# Side-chain recognition between a nanobody and V-type ATP synthase subunit F

A surface that mixes hydrocarbon with charge makes conflicting demands on a binder. Nonpolar groups favor burial, whereas charged groups give up water at a cost that well-placed polar partners must repay. The site studied here, on V-type ATP synthase subunit F from Bacillota, posed this problem across helices, strands and loops, where aliphatic side chains lay among carboxylates.

The binder was a nanobody (VHH), and a script chose its replacements. Each mutant was compared with the working design, the best one up to that point. All structures and outcomes reflect how a structure prediction model saw the interface, and none was measured in a laboratory.

Target sequence: MYRVAILGDRESVLAFQALGLEIYSPHDSGETRDTLDRLAREDVGVIFITEQLAVQIPETIARYDDALTPAVILIPSGAGSLGIGMDKINRNVEKAVGSNIL

Starting nanobody: QVQLVESGGALVQPGGSLRLSCAASGFTVSTAWMRWYRQAPGKEREWVAGMLGEEGLTSYEDSVKGRFTISRDDARNTVYLQMNSLKPEDTAVYYCNVLRLRSYWGQGTQVTVSS

Backbone model:
Amino acid sequence: MYRVAILGDRESVLAFQALGLEIYSPHDSGETRDTLDRLAREDVGVIFITEQLAVQIPETIARYDDALTPAVILIPSGAGSLGIGMDKINRNVEKAVGSNIL
Amino acid sequence: QVQLVESGGALVQPGGSLRLSCAASGFTVSTAWMRWYRQAPGKEREWVAGMLGEEGLTSYEDSVKGRFTISRDDARNTVYLQMNSLKPEDTAVYYCNVLRLRSYWGQGTQVTVSS
């Protein structure tokens, strides 16, 4: 079973729990870094992260550029971009499920 | 198919300026996290700067803040790195990169800062 997680503000990410994604809503850059690194140690296959969180931890994100897992994928945040975020998540989950990672 | 082509690397004197370009194809730069990395001789490749998403959120490694500026031209699907106040320690091959499920890399462009 492949784990898929999403990090972002609670309002942006809560709905994804119904799709089987693990949701996390860290409040600052330290918590964001610790959460992402922990999920990577737990062998989470795909980690989605909102752009607002990702820009707070650029060096942490870069650490996973060469990793086979996790695949770290950025998504827009905010309620106004939820439809765009869902489309991107659906496409990337389908690709990851049917790709080398799965 | 994702392609990144860097250009603009040159030999410059300390204190000089240089602008690197990264022409992208196969995706739209304004919807991605465009990043610059560099690799100095004998060292590991390191992240330098990035520009993220339609909002153009920027971030910089501490040693280049205030000296380097990342920008983009959406009409040309091209990202730039303006490097000012160059120092000998900025000497490296500079790589353009995009993160999409995996990293994709350009070929690199050599920047040399020497007196």

Numbering runs sequentially along each chain and follows no antibody scheme.

## p.Glu55Asn

With p.Glu55Asn in CDR2, the modelled interaction became much weaker. The glutamate had only grazed target Gln52, yet the shorter, neutral amide left the nanobody without a reliable pose. So marginal a contact did not explain the loss, and the starting sequence remained the working design.

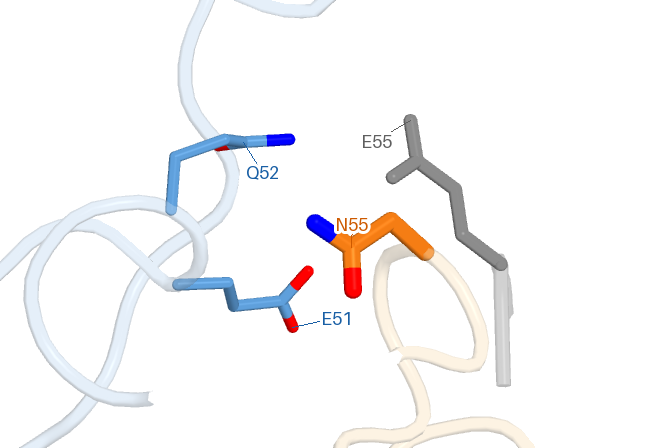
The p.Glu55Asn mutant is overlaid on the earlier pose near target Glu51 and Gln52, with the old side chain gray, the new one orange and target residues blue. Dashes in these pictures mark polar contacts in a single prediction; only those that persist from model to model count as bonds in the text.

## p.Trp33Gln

The CDR1 replacement p.Trp33Gln was predicted to diminish binding sharply. The indole had rested against target Ala54, Pro58, Ile61 and Leu74, and with glutamine the model found no convincing placement. A flexible amide was probably a poor substitute for a broad ring on this nonpolar patch. Tryptophan stayed.

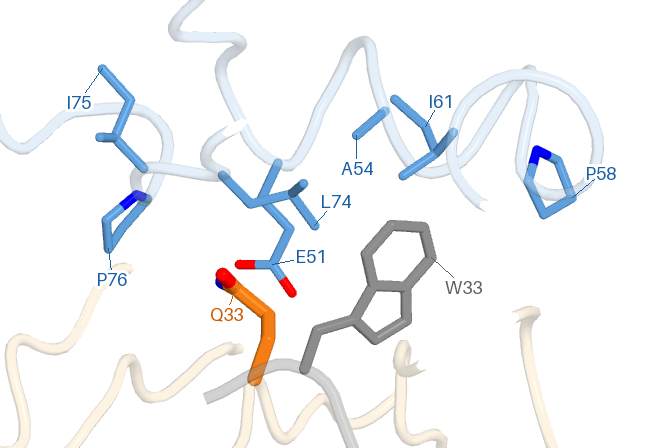
Position 33 is shown for p.Trp33Gln with target Ala54, Pro58, Ile61 and Leu74.

## p.Glu55Phe and p.Asn97Gln

Combining p.Glu55Phe in CDR2 with p.Asn97Gln in CDR3 made the nanobody less likely to bind, by the model. The original residues had lightly touched target Gln52 and Asp65, respectively, and the mutant's pose was uncertain. The effects of the added ring and the lengthened amide could not be separated, and neither was kept.

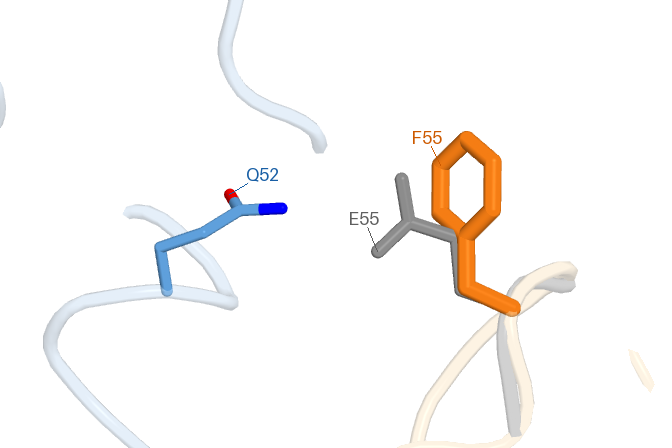
An overlay on the earlier pose shows p.Glu55Phe beside target Gln52.

## p.Leu52Ser

In CDR2, p.Leu52Ser was predicted to boost binding. Leucine had lain against target Glu51, Val55 and Leu74, whereas serine touched Glu51 and hydrogen-bonded to it. Nearby, binder Glu54 gained a backbone hydrogen bond to target Glu51, contact with Pro76 and a salt bridge to Lys88. Binder Glu61 also lost its unfavorable proximity to target Glu59.

A small hydroxyl side chain may have both satisfied the carboxylate and let the loop settle closer. This mutant became the working design.

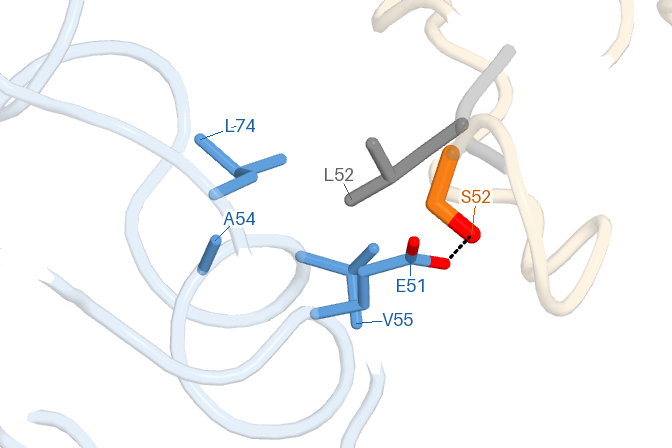
Target Glu51, Ala54, Val55 and Leu74 surround p.Leu52Ser.

## p.Glu54His

The modelled interaction was essentially unchanged by p.Glu54His in CDR2. Histidine preserved the backbone hydrogen bond to target Glu51 and the packing on Pro76, while exchanging the Lys88 salt bridge for another hydrogen bond to Glu51. Binder Glu55 lost contact with target Ser77. Gains and losses apparently balanced, and glutamate was retained.

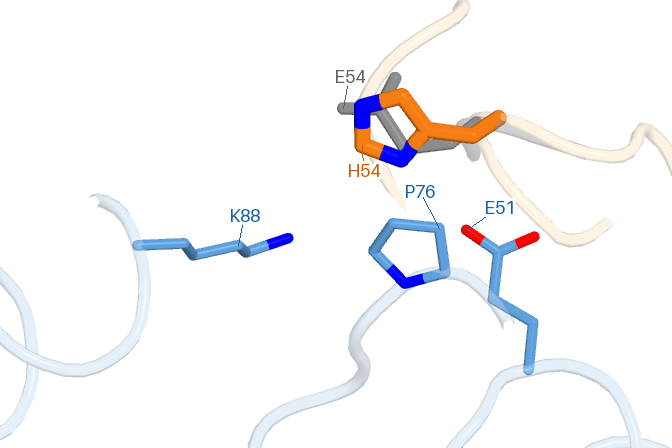
The p.Glu54His replacement appears with target Glu51, Pro76 and Lys88.

## p.Ser52Asn

After p.Ser52Asn, the model considered binding far less likely. Serine's hydrogen bond to target Glu51 gave way to a complex with no dependable pose. Asparagine can also donate hydrogen bonds, so polarity alone seemed insufficient, and its larger amide may have had the wrong geometry. Serine stayed.

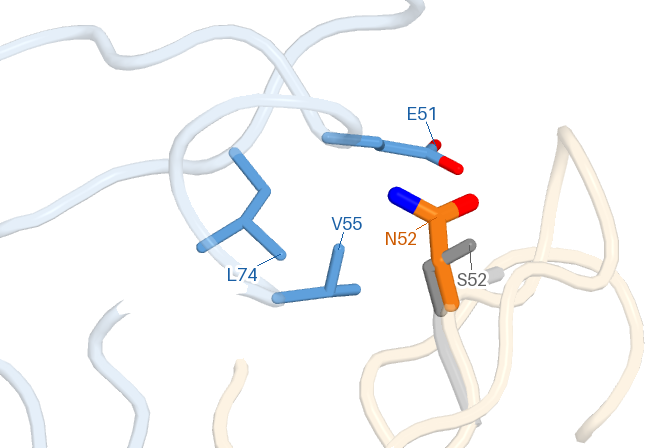
Superimposed on the earlier pose, p.Ser52Asn is drawn with target Glu51, Val55 and Leu74.

## p.Gly56Ala and p.Leu101Gln

Together, p.Gly56Ala in CDR2 and p.Leu101Gln in CDR3 left predicted binding about level. Alanine, like glycine, scarcely reached target Glu51. Glutamine gave up leucine's packing on target Ile73, Lys95 and Ala96 for glancing contacts with Asp65, Asn92 and Lys95.

The salt bridge from binder Glu54 to target Lys88 disappeared, but so did a like-charge approach between binder Arg100 and target Lys95, which may have compensated. The pair was not adopted.

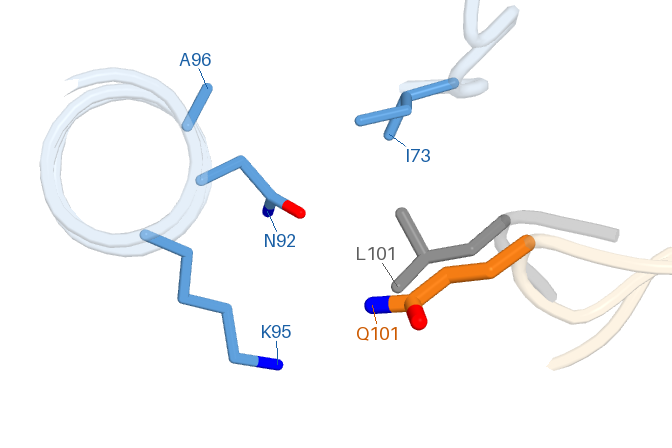
Target Ile73, Asn92, Lys95 and Ala96 are shown around p.Leu101Gln.

## p.Arg35Phe

A large drop in predicted binding followed p.Arg35Phe in CDR1. Arginine had formed a salt bridge with target Asp65, and the mutant could not be placed with confidence. A phenyl ring offers a carboxylate neither positive charge nor conventional hydrogen-bond donors, which plausibly accounted for the loss. Arginine was retained.

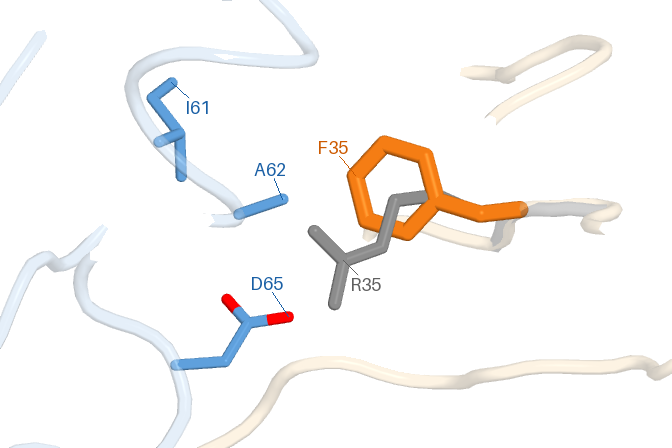
The p.Arg35Phe mutant is laid onto the earlier pose beside target Ile61, Ala62 and Asp65.

## p.Ser59Thr

The modelled interaction grew stronger with p.Ser59Thr in CDR2. Serine had simply touched target Val55. Threonine hydrogen-bonded to that residue's backbone and packed against both Val55 and Pro58. Its branching methyl group probably added nonpolar contact while orienting the hydroxyl. The mutant became the working design despite losing the salt bridge between binder Glu54 and target Lys88.

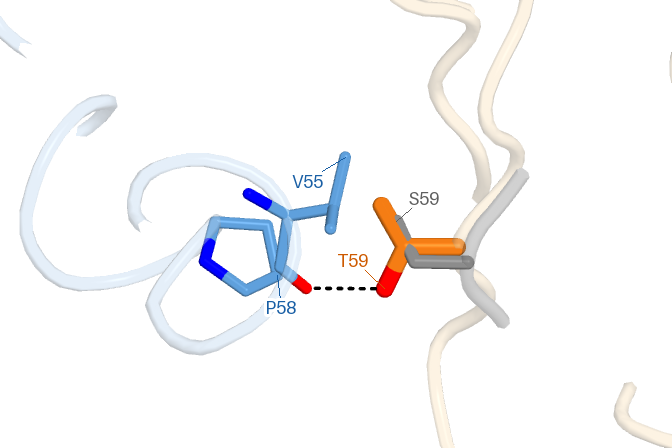
The p.Ser59Thr replacement is shown against target Val55 and Pro58.

## p.Glu55Asp

Shortening a CDR2 side chain through p.Glu55Asp was predicted to diminish binding. In the working design, Glu55 now made a backbone hydrogen bond to target Glu51 and hydrogen-bonded to the backbone and side chain of Ser77. It packed on both, despite sharing Glu51's charge.

Aspartate held no stable contact, suggesting that reach mattered even with charge conserved. Binder Trp33 gained packing, but binder Glu54 and Leu57 lost some. The replacement was discarded.

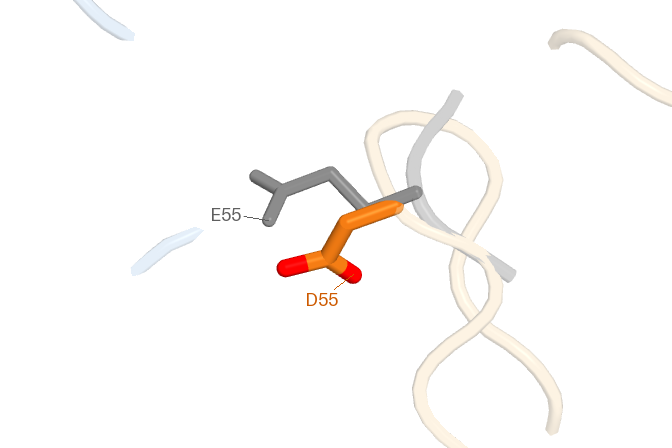
For p.Glu55Asp, the earlier binder is superimposed on the new pose, with no target residue drawn.

## p.Glu54His again

Introduced alongside Thr59, p.Glu54His made no appreciable difference to predicted binding. This time there was no salt bridge to surrender. Histidine kept the existing contacts with target Glu51 and Pro76 and added a hydrogen bond to Glu51, but binder Glu55 again lost packing on target Ser77, perhaps cancelling the gain. The working design stood.

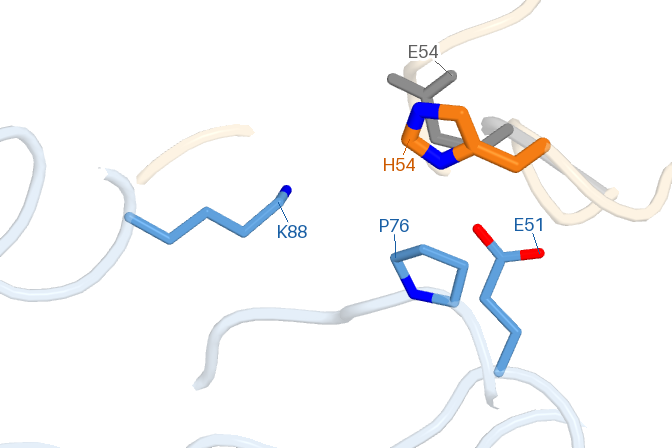
Target Glu51, Pro76 and Lys88 are drawn around p.Glu54His.

## p.Ser52Ile and p.Thr59Ser

The CDR2 pair p.Ser52Ile and p.Thr59Ser greatly weakened the modelled interaction. Isoleucine packed on target Glu51 and Leu74 but could not supply serine's hydrogen bond. Ser59 only brushed target Val55, without threonine's bond to its backbone. Binder Glu54 also lost its hold on target Glu51 and Pro76.

Both replacements removed polar anchors, so the loss could not be assigned to either alone. Neither was carried forward.

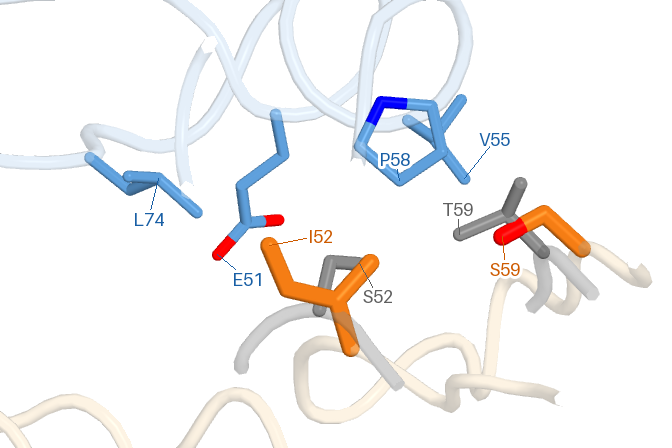
The p.Ser52Ile and p.Thr59Ser replacements appear with target Glu51, Val55, Pro58 and Leu74.

## p.Leu101Tyr

By the model, the nanobody was about as likely to bind after p.Leu101Tyr in CDR3. Tyrosine maintained leucine's packing on target Ile73 and Lys95, extended it to Asn92 and Ala96, and hydrogen-bonded to Asn92. The contacts did not explain why this broader footprint brought no advantage. Leucine stayed.

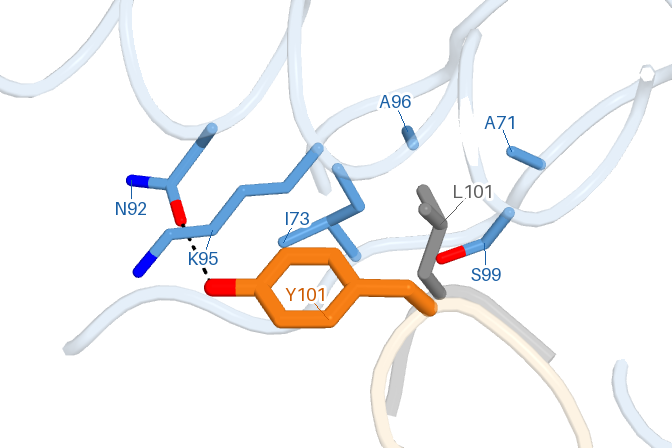
The p.Leu101Tyr replacement is shown near target Ile73, Asn92, Lys95 and Ala96.

## p.Trp33Tyr

In CDR1, p.Trp33Tyr strengthened the modelled interaction. Tryptophan had by now been packing on target Val55 and Leu74, whereas tyrosine met Ile61 and Leu74. Binder Ser103 gained a hydrogen bond to target Asp66, although binder Trp47 and Thr59 lost contact with target Glu59 and Pro58, respectively.

Unlike glutamine, tyrosine preserved an aromatic face, and its smaller ring may have seated the nanobody more comfortably. This mutant became the working design.

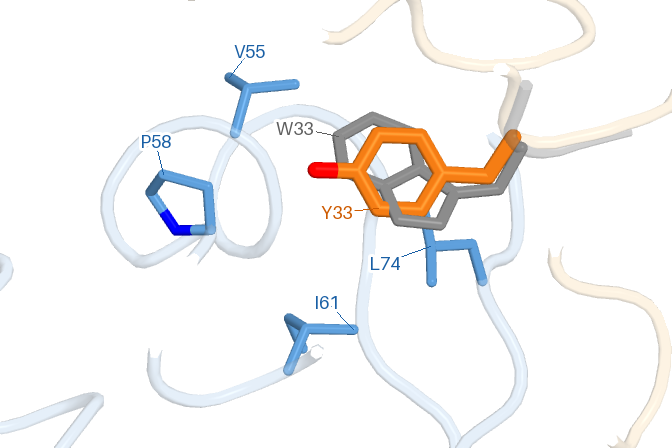
Target Val55, Pro58, Ile61 and Leu74 frame p.Trp33Tyr.

## p.Ser103Tyr

The model rated binding much less likely with p.Ser103Tyr in CDR3. Serine had nestled against target Asp65 and hydrogen-bonded to Asp66, while the mutant lacked a credible pose. Tyrosine carries its hydroxyl at the far end of a bulky ring, which probably could not fit this close approach. Serine was kept.

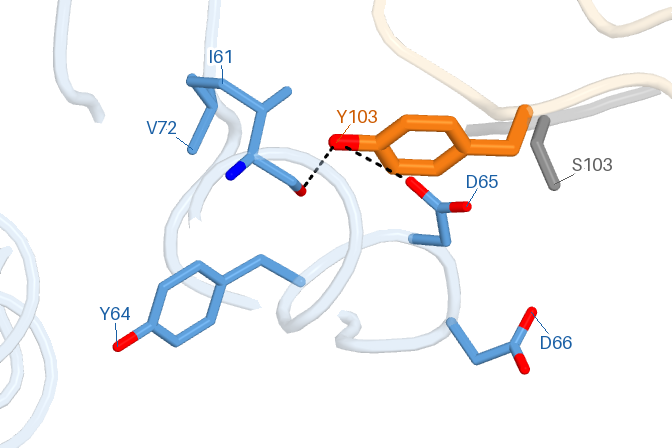
The p.Ser103Tyr replacement is drawn with target Ile61, Tyr64, Asp65 and Asp66.

## p.Glu55Asp again

In the presence of Tyr33, p.Glu55Asp was predicted to diminish binding severely. Glutamate had engaged target Glu51, Pro76 and Ser77, but aspartate found no lasting partner. The hydrogen bond from binder Ser52 to target Glu51 vanished too. Contacts gained by framework Tyr37 with target Ala62 and Asp65 evidently could not make up for the missing reach. Glutamate remained.

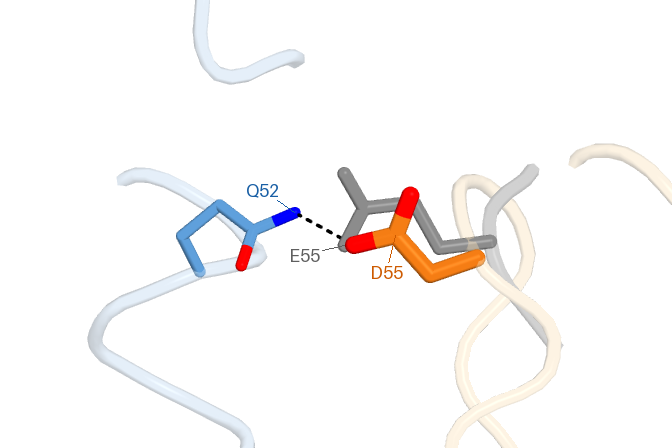
With the earlier binder overlaid on the new pose, p.Glu55Asp is shown near target Gln52.

## p.Ser52Gly

The modelled interaction became far weaker with p.Ser52Gly. Glycine hardly touched target Glu51, to which serine had hydrogen-bonded, and binder Ser103 lost its bond to target Asp66. Small size alone therefore seemed inadequate. The hydroxyl probably mattered, and glycine may also have loosened the loop. Serine was retained.

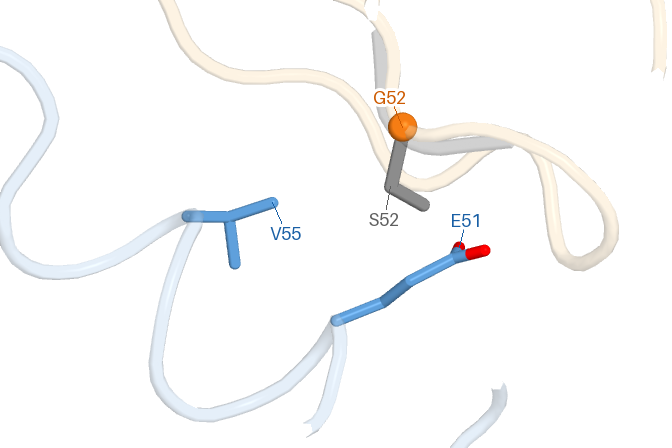
Target Glu51 and Val55 are shown beside p.Ser52Gly.

## p.Glu55Arg

Reversing a charge with p.Glu55Arg caused a steep fall in predicted binding. A cation might have seemed suited to neighboring target Glu51, but arginine merely skimmed Glu51 and Gln52 and forfeited glutamate's hydrogen bonds to Glu51 and Ser77. Binder Tyr33, Leu57 and Leu99 also lost packing. Hydrogen-bond geometry appeared to outweigh simple charge complementarity, and glutamate stayed.

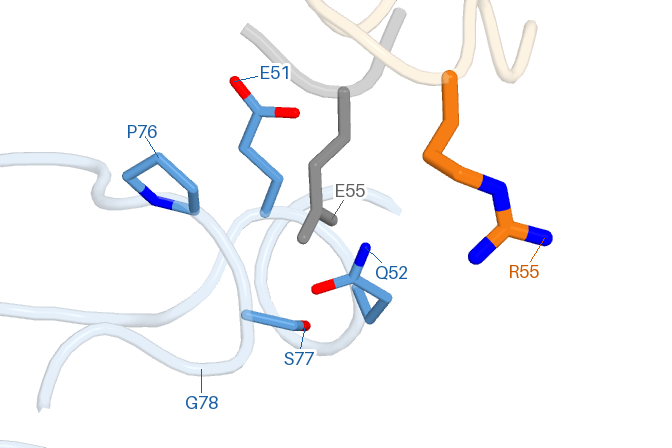
The p.Glu55Arg replacement appears with target Glu51, Gln52, Pro76 and Ser77.

## p.Glu54His and p.Gly56Ala

Made together in CDR2, p.Glu54His and p.Gly56Ala were predicted to boost binding. Histidine again added a hydrogen bond to target Glu51 while preserving the backbone bond and the contact with Pro76. Alanine remained at the fringe of Glu51, and binder Glu55 lost packing on target Ser77.

These contacts resembled those seen when histidine alone had made no difference, so they did not explain the gain. Alanine may have stiffened the loop, but it was never tested alone, and the background had changed as well. Both replacements were kept.

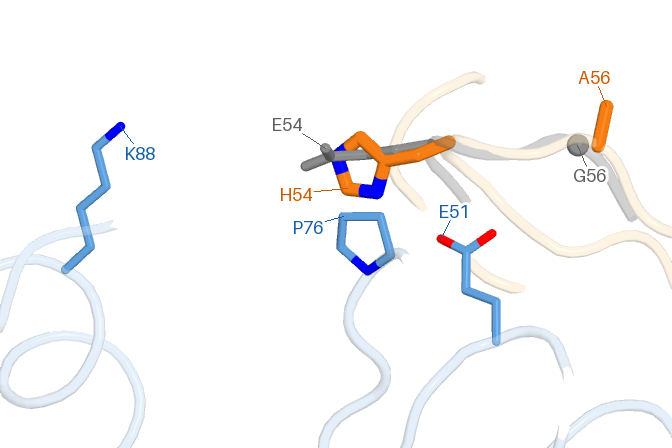
The p.Glu54His and p.Gly56Ala mutant is shown with target Glu51, Pro76 and Lys88.

## The resulting nanobody

This last mutant was the best overall, carrying p.Trp33Tyr, p.Leu52Ser, p.Glu54His, p.Gly56Ala and p.Ser59Thr. Its interface was modelled with confidence, and its predicted binding was far stronger than that of the starting design.

Final nanobody: QVQLVESGGALVQPGGSLRLSCAASGFTVSTAYMRWYRQAPGKEREWVAGMSGHEALTTYEDSVKGRFTISRDDARNTVYLQMNSLKPEDTAVYYCNVLRLRSYWGQGTQVTVSS

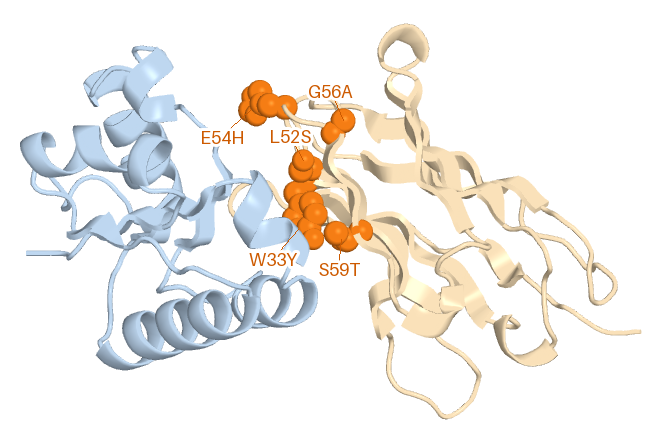
The whole final complex shows the target in pale blue and the binder in pale orange, with side chains that differ from the start as orange spheres.

## What the target asks of a binder

The predictions favored a precise polar fit between CDR2 and target Glu51. This meant a small hydroxyl at binder position 52 and a full-length glutamate at 55, able to reach target Ser77. Position 54 accepted glutamate or histidine, with histidine favored in combination with Ala56. Threonine at 59 suited both the backbone and the nonpolar surface of target Val55.

Elsewhere, the model favored an aromatic residue at binder position 33, preferably tyrosine, against target Ile61 and Leu74. It also favored arginine at 35 opposite target Asp65, and a compact serine at 103 beside Asp65 and Asp66. Binder Trp47, Leu57 and Leu99 supplied further packing but were never varied, while position 101 was comparatively tolerant.

The predictions argued against enlarging or removing the side chain of binder Ser52, shortening Glu55 or altering its charge, and placing glutamine at 33 or aromatic bulk at 35 or 103. Where the nanobody met the target's acidic residues, the placement of polar groups appeared to count for more than added surface.